# Nanobody substitutions against a bacterial glutamyl-tRNA amidotransferase

The binding site on this bacterial glutamyl-tRNA amidotransferase poses a problem of mixed chemistry. On a largely helical surface, leucine and methionine side chains lie among exposed glycines and long, positively charged residues. A binder has to cover the nonpolar patches without leaving polar groups buried and unpaired.

Target sequence: MEAGRTDLSEKEEEELRIFEPDLPMEMDDEAIRQIVRKVIRDSGAESIRDLGKVMGPVMKELTGRADGKRVQMIVREELGG

Starting nanobody: QVQLQESGGGLVMTGGSLRLSCAVSGRTSSLDIVAWFRQAPGKEREFVSGMYWNGGSTYSADSVKDRFTISRDKTKNTVYLQMNSLKPEDTAVYYCAAIFDLDGIDRYDPNVYYYWGQGTQVTVSS

Structure prediction before any mutation:
Amino acid sequence: MEAGRTDLSEKEEEELRIFEPDLPMEMDDEAIRQIVRKVIRDSGAESIRDLGKVMGPVMKELTGRADGKRVQMIVREELGG
Amino acid sequence: QVQLQESGGGLVMTGGSLRLSCAVSGRTSSLDIVAWFRQAPGKEREFVSGMYWNGGSTYSADSVKDRFTISRDKTKNTVYLQMNSLKPEDTAVYYCAAIFDLDGIDRYDPNVYYYWGQGTQVTVSS
């Protein structure tokens, strides 16, 4: 039975535990904002036109610990948009 | 959270056709735009064609709008670029890219996109 949601194998369960129990799955907004501010400073981003050069490094650093749309909203706020 | 992988590139003669694929995976339900960009040697990345993920509306650069068609297979979460009547100047690495669209974003500007595939080479020989 290969319905992964209800009947996960031990391997799939181990992968879920690696991503969920041992690492925070969701960072709070302030932690995200600190990372965003660092990236904005380091990249020299000045406006929403620089969205990609901020979002790329931020999403790489977060490694799935925050929703991309939520992160984008925070980046827009920090860029003054 | 969103991963993009291009395929379908290769060598083709002038006048020929090629179909590129962009497999889209991860948290795709909120995605707004998937677009194709290309970068020729020594040039900046430029917009080719894009589409809205949910509504299916498409838009293309004037230079390719009569020759290239973007489409999507909803059952496979795959975006295609059908390229017809290829010319040597179409030679480039082709990238698919994705973004959540917001007011005030220039969807033609590669600098606003942040989900990118690794690229697939298209070479059009004379």
């Amino acid at each position: 039975m290969e319905a992964g949601r209800t009947d996960l194998s031990e391997k799939e369960e181990e992968e879920l535990r690696i991503f969920e129990p041992d690492l925070p799955m969701e960072m709070d907004d302030e932690a995200i904002r600190q990372i965003v501010r660092k990236v904005i400073r380091d990249s020299g981003a000045e406006s929403i036109r620089d969205l990609g050069k901020v979002m790329g490094p931020v999403m790489k650093e977060l490694t799935g610990r925050a929703d991309g749309k939520r992160v984008q909203m925070i980046v827009r706020e920090e860029l003054g948009g | 959270q969103v991963q993009l992988q291009e395929s379908g590139g290769g060598l083709v003669m002038t006048g020929g056709s090629l179909r590129l694929s962009c497999a889209v995976s991860g948290r795709t339900s909120s995605l707004d735009i998937v677009a194709w960009f290309r970068q020729a040697p020594g040039k900046e990345r430029e917009f080719v064609s894009g589409m809205y993920w949910n509504g299916g509306s498409t838009y293309s650069a004037d230079s390719v709008k009569d020759r290239f068609t973007i489409s999507r297979d909803k059952t496979k979460n795959t975006v295609y670029l059908q390229m017809n009547s290829l010319k040597p100047e179409d030679t480039a690495v082709y990238y698919c890219a994705a973004i959540f669209d917001l007011d005030g974003i220039d969807r033609y500007d590669p600098n606003v996109y942040y989900y990118w595939g690794q690229g697939t080479q298209v070479t059009v020989s004379s």

Residues are numbered sequentially along each chain, without an antibody numbering scheme. All structures and outcomes here come from computational prediction, and none is a laboratory measurement.

The starting nanobody engages the target through its CDR3 loop. Its Phe100 lies against the target's Gly68 and Lys69, and its Val112 against Leu51. Binder Tyr114 covers Leu51, Gly52, Met55 and Gln72, and hydrogen-bonds to Gln72. The backbones of binder Asp103 and Asn111 form hydrogen bonds with Arg76 and Gly52, respectively.

Each trial modifies the best design so far, called the parent, and is compared with it. Substitutions always refer to the nanobody.

## Trial 1: F100Y and L102V

Together, F100Y and L102V in CDR3 are predicted to boost binding. Tyr100 keeps the phenylalanine's contact with the target's Gly68 and Lys69 but loses its backbone hydrogen bond to Gln72. The shorter Val102 gives up the leucine's contact with Gln72. These losses do not explain the gain, and neither substitution can be credited separately. Both are carried forward.

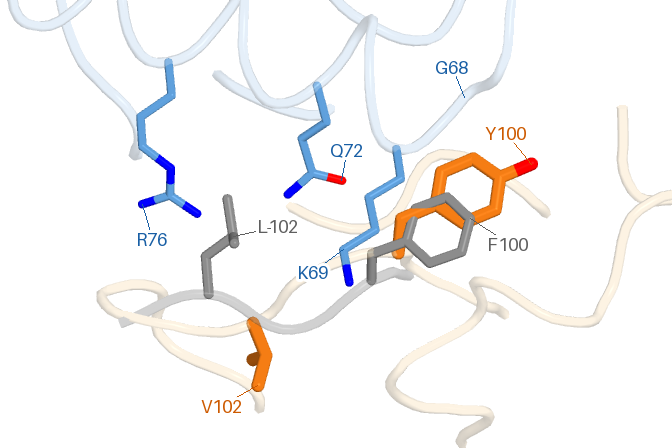
F100Y and L102V near target Gly68, Lys69, Gln72 and Arg76, with old side chains in gray, new ones in orange and target residues in blue. Only one of the repeated predictions is pictured each time, with dashes for its possible hydrogen bonds; only those that persist from model to model count as bonds in the text.

## Trial 2: L31I

L31I, in CDR1, is predicted to leave binding about the same. Neither leucine nor its isomer makes lasting contact with the target, which probably explains why the branching matters little. The parent keeps Leu31.

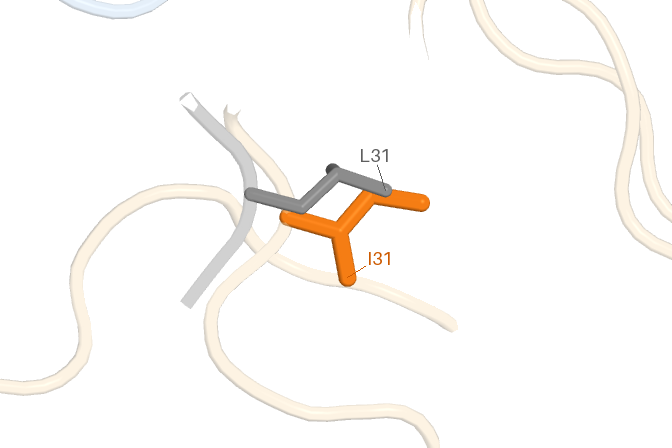
L31I, with no target residue close enough to be drawn.

## Trial 3: Y100W and Y114R

The variant with Y100W and Y114R in CDR3 is expected to be a much weaker binder. It has no reliable modelled pose, so its contacts are unknown. In the parent, Tyr100 rests on the target's Gly68 and Lys69, while Tyr114 spans Leu51, Gly52, Met55 and Gln72. Tryptophan may be too bulky, or arginine may be a poor replacement for a ring on a partly nonpolar patch. The pair is discarded.

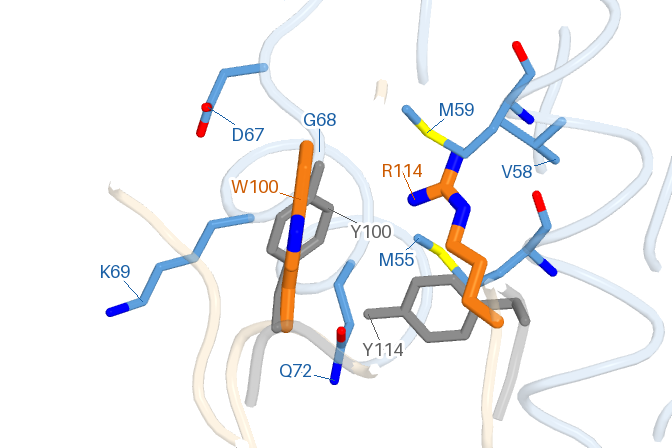
Y100W and Y114R laid onto the parent's pose, near target Met55, Met59, Gly68, Lys69 and Gln72.

## Trial 4: Y100P

Y100P is predicted to diminish binding sharply, and the variant cannot be placed on the target with confidence. Proline removes the ring that covers the target's Gly68 and Lys69. It also restricts the backbone and lacks an amide hydrogen, so it may distort CDR3. Tyr100 stays.

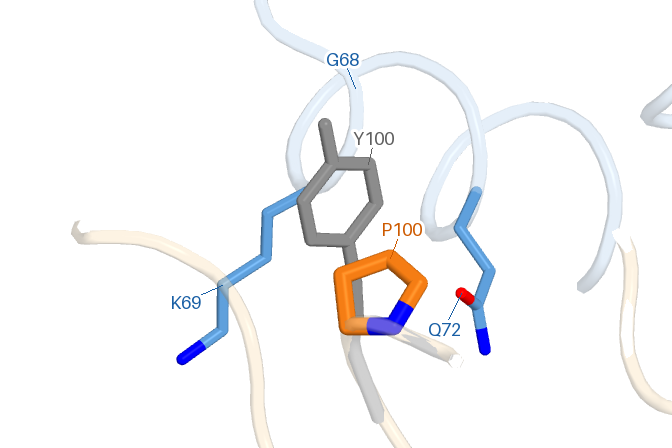
Y100P laid onto the parent's pose, beside target Gly68, Lys69 and Gln72.

## Trial 5: Y100D

With Y100D, the nanobody is expected to be a far weaker binder, and no dependable pose emerges. A carboxylate might seem a natural partner for the target's Lys69, but it is short and costly to strip of water. The result suggests that nonpolar cover over Gly68 and the lysine's hydrocarbon stem matters more than charge pairing. The parent is unchanged.

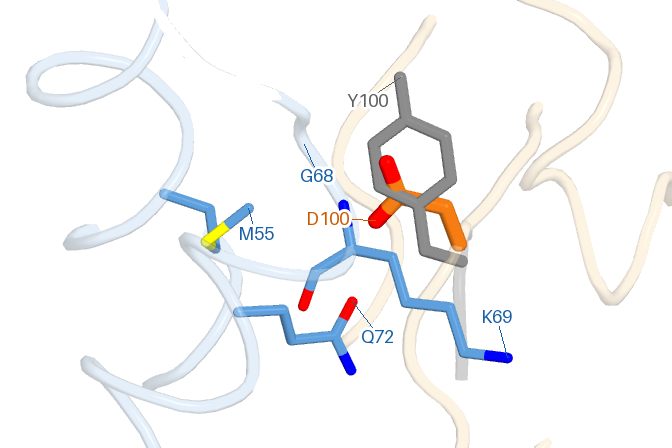
Y100D laid onto the parent's pose, near target Met55, Gly68, Lys69 and Gln72.

## Trial 6: D101W and V112L

Combining D101W and V112L in CDR3 is predicted to diminish binding. Trp101 retains the backbone hydrogen bond to the target's Gln72 and spreads over Lys69, Gln72, Met73 and Arg76, but forfeits the aspartate's salt bridge with Arg76. Leu112 meets Arg49 and Leu51, as valine does. Elsewhere, binder Ser30 gains a hydrogen bond to Asp67, and binder Tyr114 loses contact with Leu51.

The added surface may not compensate for the lost salt bridge and Tyr114 packing. Neither substitution is kept.

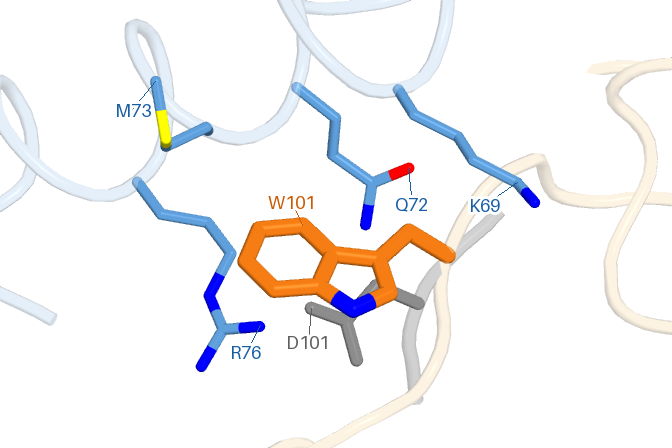
D101W beside target Lys69, Gln72, Met73 and Arg76.

## Trial 7: I105W

A large drop in binding is predicted for I105W in CDR3. The parent's Ile105 sits against the target's Ile48, a pairing of aliphatic side chains, whereas the variant has no trustworthy pose. The broad, rigid indole may not fit that space. Ile105 is retained.

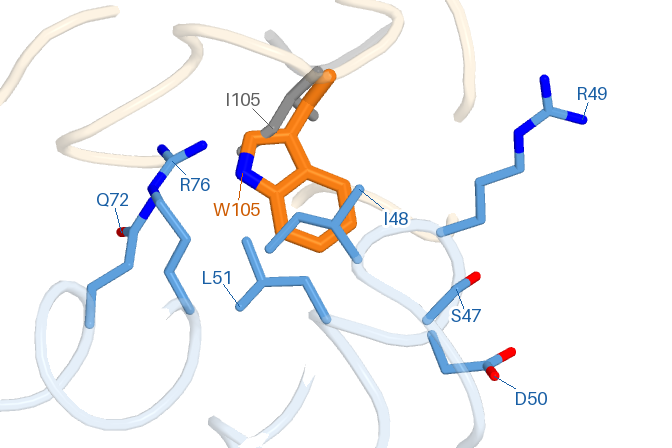
I105W laid onto the parent's pose, near target Ile48, Arg49, Leu51, Gln72 and Arg76.

## Trial 8: V112Y and Y113S

V112Y with Y113S, both in CDR3, is expected to give a much weaker binder, whose placement is uncertain. In the parent, Val112 fits against the target's Arg49 and Leu51, and Tyr113 only grazes Gly52. A tyrosine at 112 could crowd the interface, while serine at 113 could remove support for the loop. The causes cannot be separated, and both substitutions are dropped.

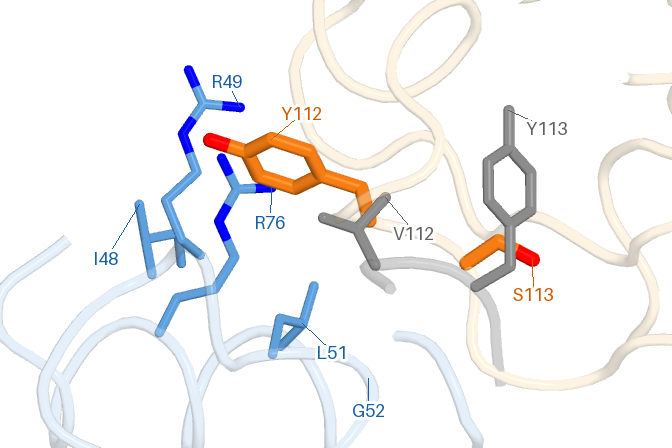
V112Y and Y113S near target Ile48, Arg49, Leu51, Gly52 and Arg76.

## Trial 9: Y115F

Y115F, at the end of CDR3, is predicted to boost binding. Tyr115 brushes the target's Met59, and Phe115 makes no persistent target contact. Removing a hydroxyl near a nonpolar methionine could be favorable, but the contacts do not establish a reason. Phe115 joins the parent, in which Tyr100 now also reaches Met59.

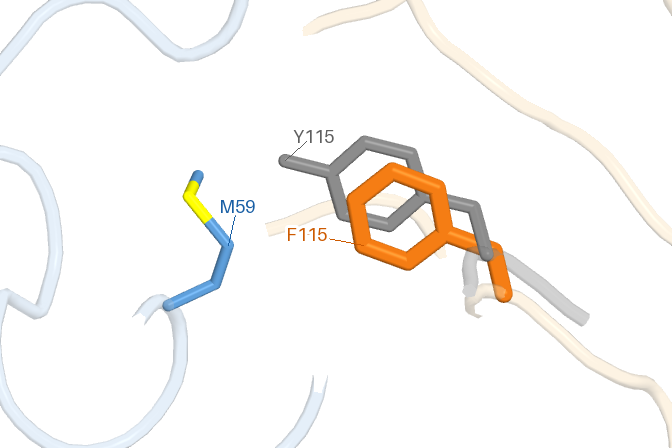
Y115F beside target Met59.

## Trial 10: Y100G and I105M

Y100G and I105M together are predicted to diminish binding greatly. Where Tyr100 covers the target's Met59, Gly68 and Lys69, glycine makes only glancing contact with Lys69 and Gln72. Met105 keeps the contact with Ile48 and extends to Leu51. The missing side chain at 100 is the likelier cause, although methionine is not tested alone. The parent stands.

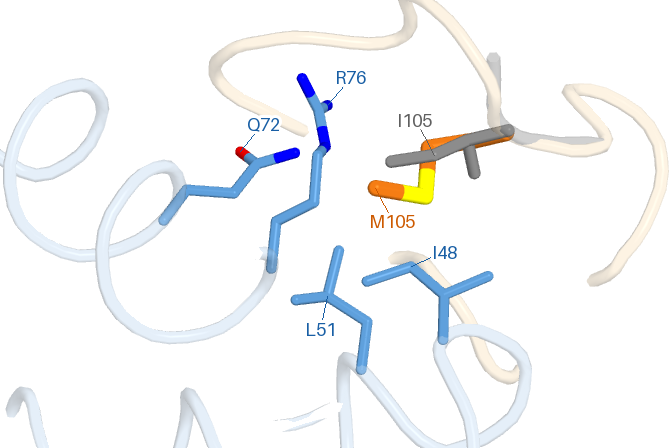
I105M near target Ile48, Leu51, Gln72 and Arg76, with the parent laid onto the variant's pose.

## Trial 11: N111G

The N111G variant is expected to bind about as well as the parent. This CDR3 position hydrogen-bonds to the target's Gly52 from backbone to backbone, and glycine preserves the bond, so the asparagine side chain appears dispensable. Binder Phe115 gains contact with Met59, without a clear overall benefit. Asn111 remains in the parent.

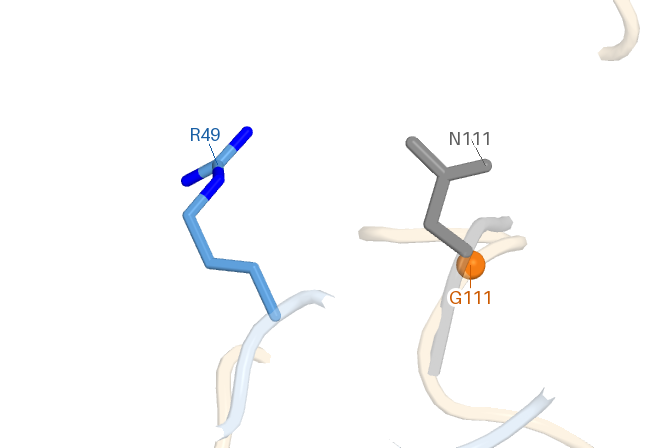
N111G beside target Arg49.

## Trial 12: R27Y and Y100F

Pairing R27Y in CDR1 with Y100F is expected to yield a weaker binder. Arg27 lightly touches the target's Gly64, Ala66 and Asp67, whereas Tyr27 skims only Asp67. Phe100 still covers Gly68 and Lys69 but no longer reaches Met59. Either that lost contact or the removal of a positive charge near Asp67 could be responsible. The pair is not adopted.

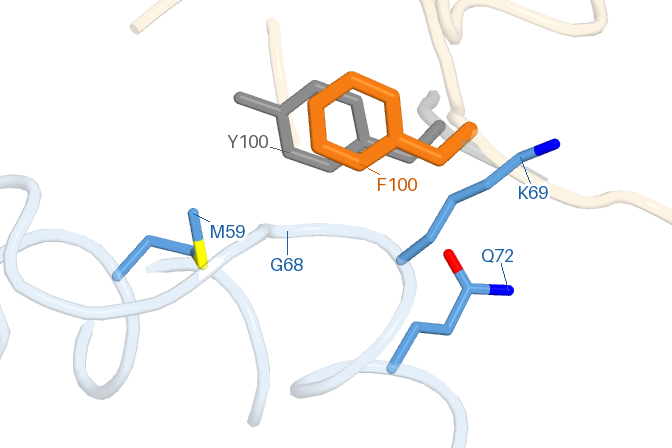
Y100F near target Met59, Gly68, Lys69 and Gln72.

## Trial 13: Y100R and G104D

Predicted binding is greatly diminished by Y100R and G104D in CDR3, and the pose becomes unreliable. Arginine replaces the ring lying on the target's Met59, Gly68 and Lys69, and may be repelled by the lysine. The parent's Gly104 just reaches Arg76. Aspartate there could pair with that charge, but it also limits the backbone shapes open to the loop. Neither substitution goes forward.

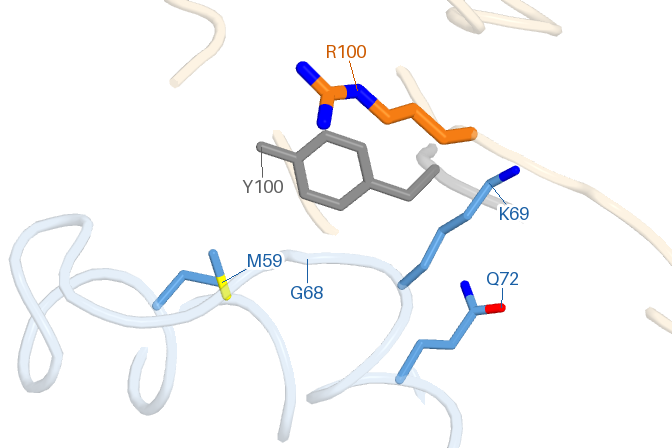
Y100R near target Met59, Gly68, Lys69 and Gln72.

## Trial 14: Y100L and N111G

The variant carrying Y100L and N111G is expected to be a stronger binder. Leu100 holds the contact with the target's Gly68 and Lys69 while giving up Met59, and Gly111 keeps the backbone hydrogen bond to Gly52.

Because N111G alone makes little difference to this same parent, leucine is the probable source of the gain, though the two may cooperate. Position 100 apparently needs neither an aromatic ring nor contact with Met59. Leucine may simply fit the helix surface better. Both substitutions enter the parent.

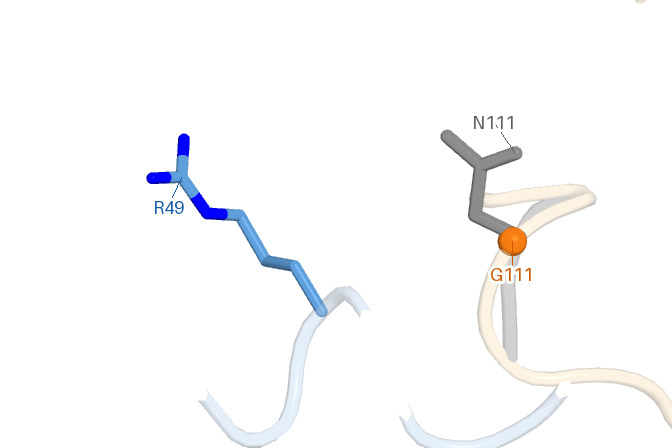
N111G beside target Arg49.

## Trial 15: L100V and D109K

L100V and D109K in CDR3 are predicted to diminish binding severely, leaving no credible pose. Valine is shorter than leucine and may fail to cover the target's Gly68 and Lys69. The parent's Asp109 lies at the fringe of Arg49, so lysine would turn a possible attraction into repulsion. Either could account for the loss, and both are set aside.

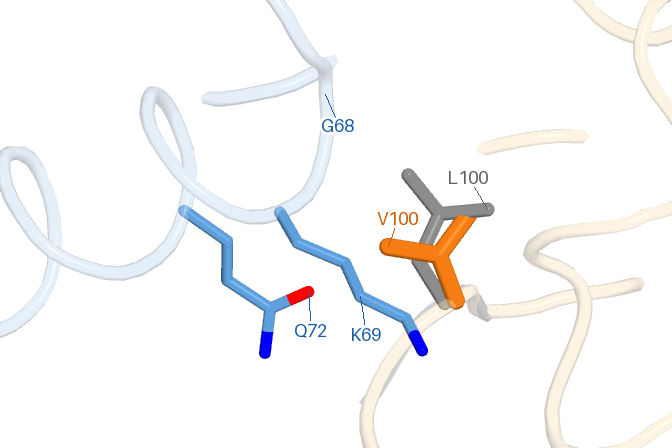
L100V laid onto the parent's pose, beside target Gly68, Lys69 and Gln72.

## Trial 16: S30G and G111T

A much weaker binder is expected from S30G in CDR1 combined with G111T. Position 30 stays in marginal contact with the target's Lys69. Thr111 keeps the backbone bond to Gly52 and adds a hydrogen bond to the backbone of Arg49, while binder Asp101 gains a salt bridge with Arg76. These added interactions do not explain the decline. Threonine's branching may strain CDR3, or glycine may loosen CDR1. The parent is retained.

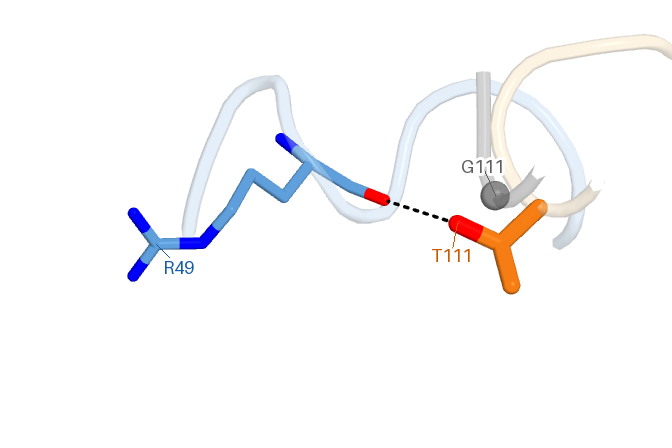
G111T beside target Arg49.

## Trial 17: I99T and Y113S

I99T and Y113S in CDR3 are predicted to diminish binding substantially, with no well-defined pose. In the parent, Ile99 makes only slight contact with the target's Leu51 and Gln72, as Tyr113 does with Gly52. Smaller polar residues may undermine the loop's own packing. Y113S also appears in the poorly performing variant of trial 8, which casts suspicion on it without isolating it. Neither substitution is kept.

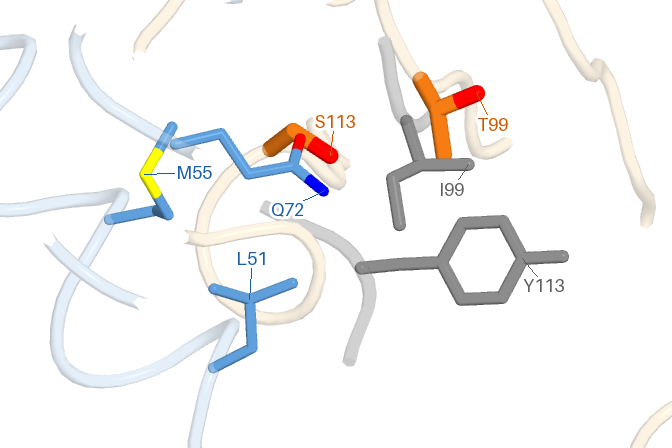
I99T and Y113S laid onto the parent's pose, near target Leu51, Met55 and Gln72.

## The resulting design

The best design comes from trial 14 and differs from the start by F100L, L102V, N111G and Y115F. It is expected to be a much stronger binder than the starting nanobody, and its interface is modelled with confidence.

Final sequence: QVQLQESGGGLVMTGGSLRLSCAVSGRTSSLDIVAWFRQAPGKEREFVSGMYWNGGSTYSADSVKDRFTISRDKTKNTVYLQMNSLKPEDTAVYYCAAILDVDGIDRYDPGVYYFWGQGTQVTVSS

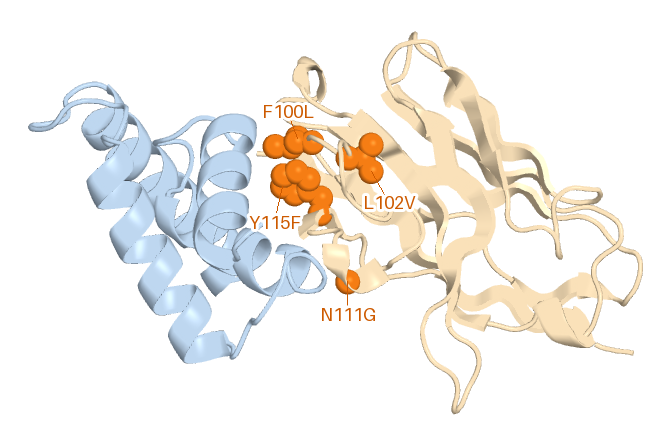
The final complex, with the target in pale blue, the binder in pale orange and the side chains that differ from the start as orange spheres.

## What the target wants from a binder

The predictions favor an interface carried by CDR3. Binder position 100 suits a sizeable nonpolar or aromatic side chain over the target's Gly68 and Lys69, with leucine in the best design. Tyr114 supplies a ring across Leu51, Gly52 and Met55, along with a hydrogen bond to Gln72, though it is never varied alone. Aliphatic residues complete the packing, with Val112 against Leu51 and Ile105 against Arg76 in the final model.

The other polar links use the binder's backbone, joining Asp101 to Gln72, Asp103 to Arg76 and Gly111 to Gly52. Position 111 needs no side chain, and phenylalanine is preferred to tyrosine at 115.

The clearest substitutions to avoid are proline or aspartate at 100 and tryptophan at 105. Paired substitutions also caution, less firmly, against glycine, valine, arginine or tryptophan at 100, extra bulk at 101 or 112, lysine at 109, threonine at 111, and removal of the rings at 113 or 114. Added contacts alone do not ensure stronger predicted binding at this site.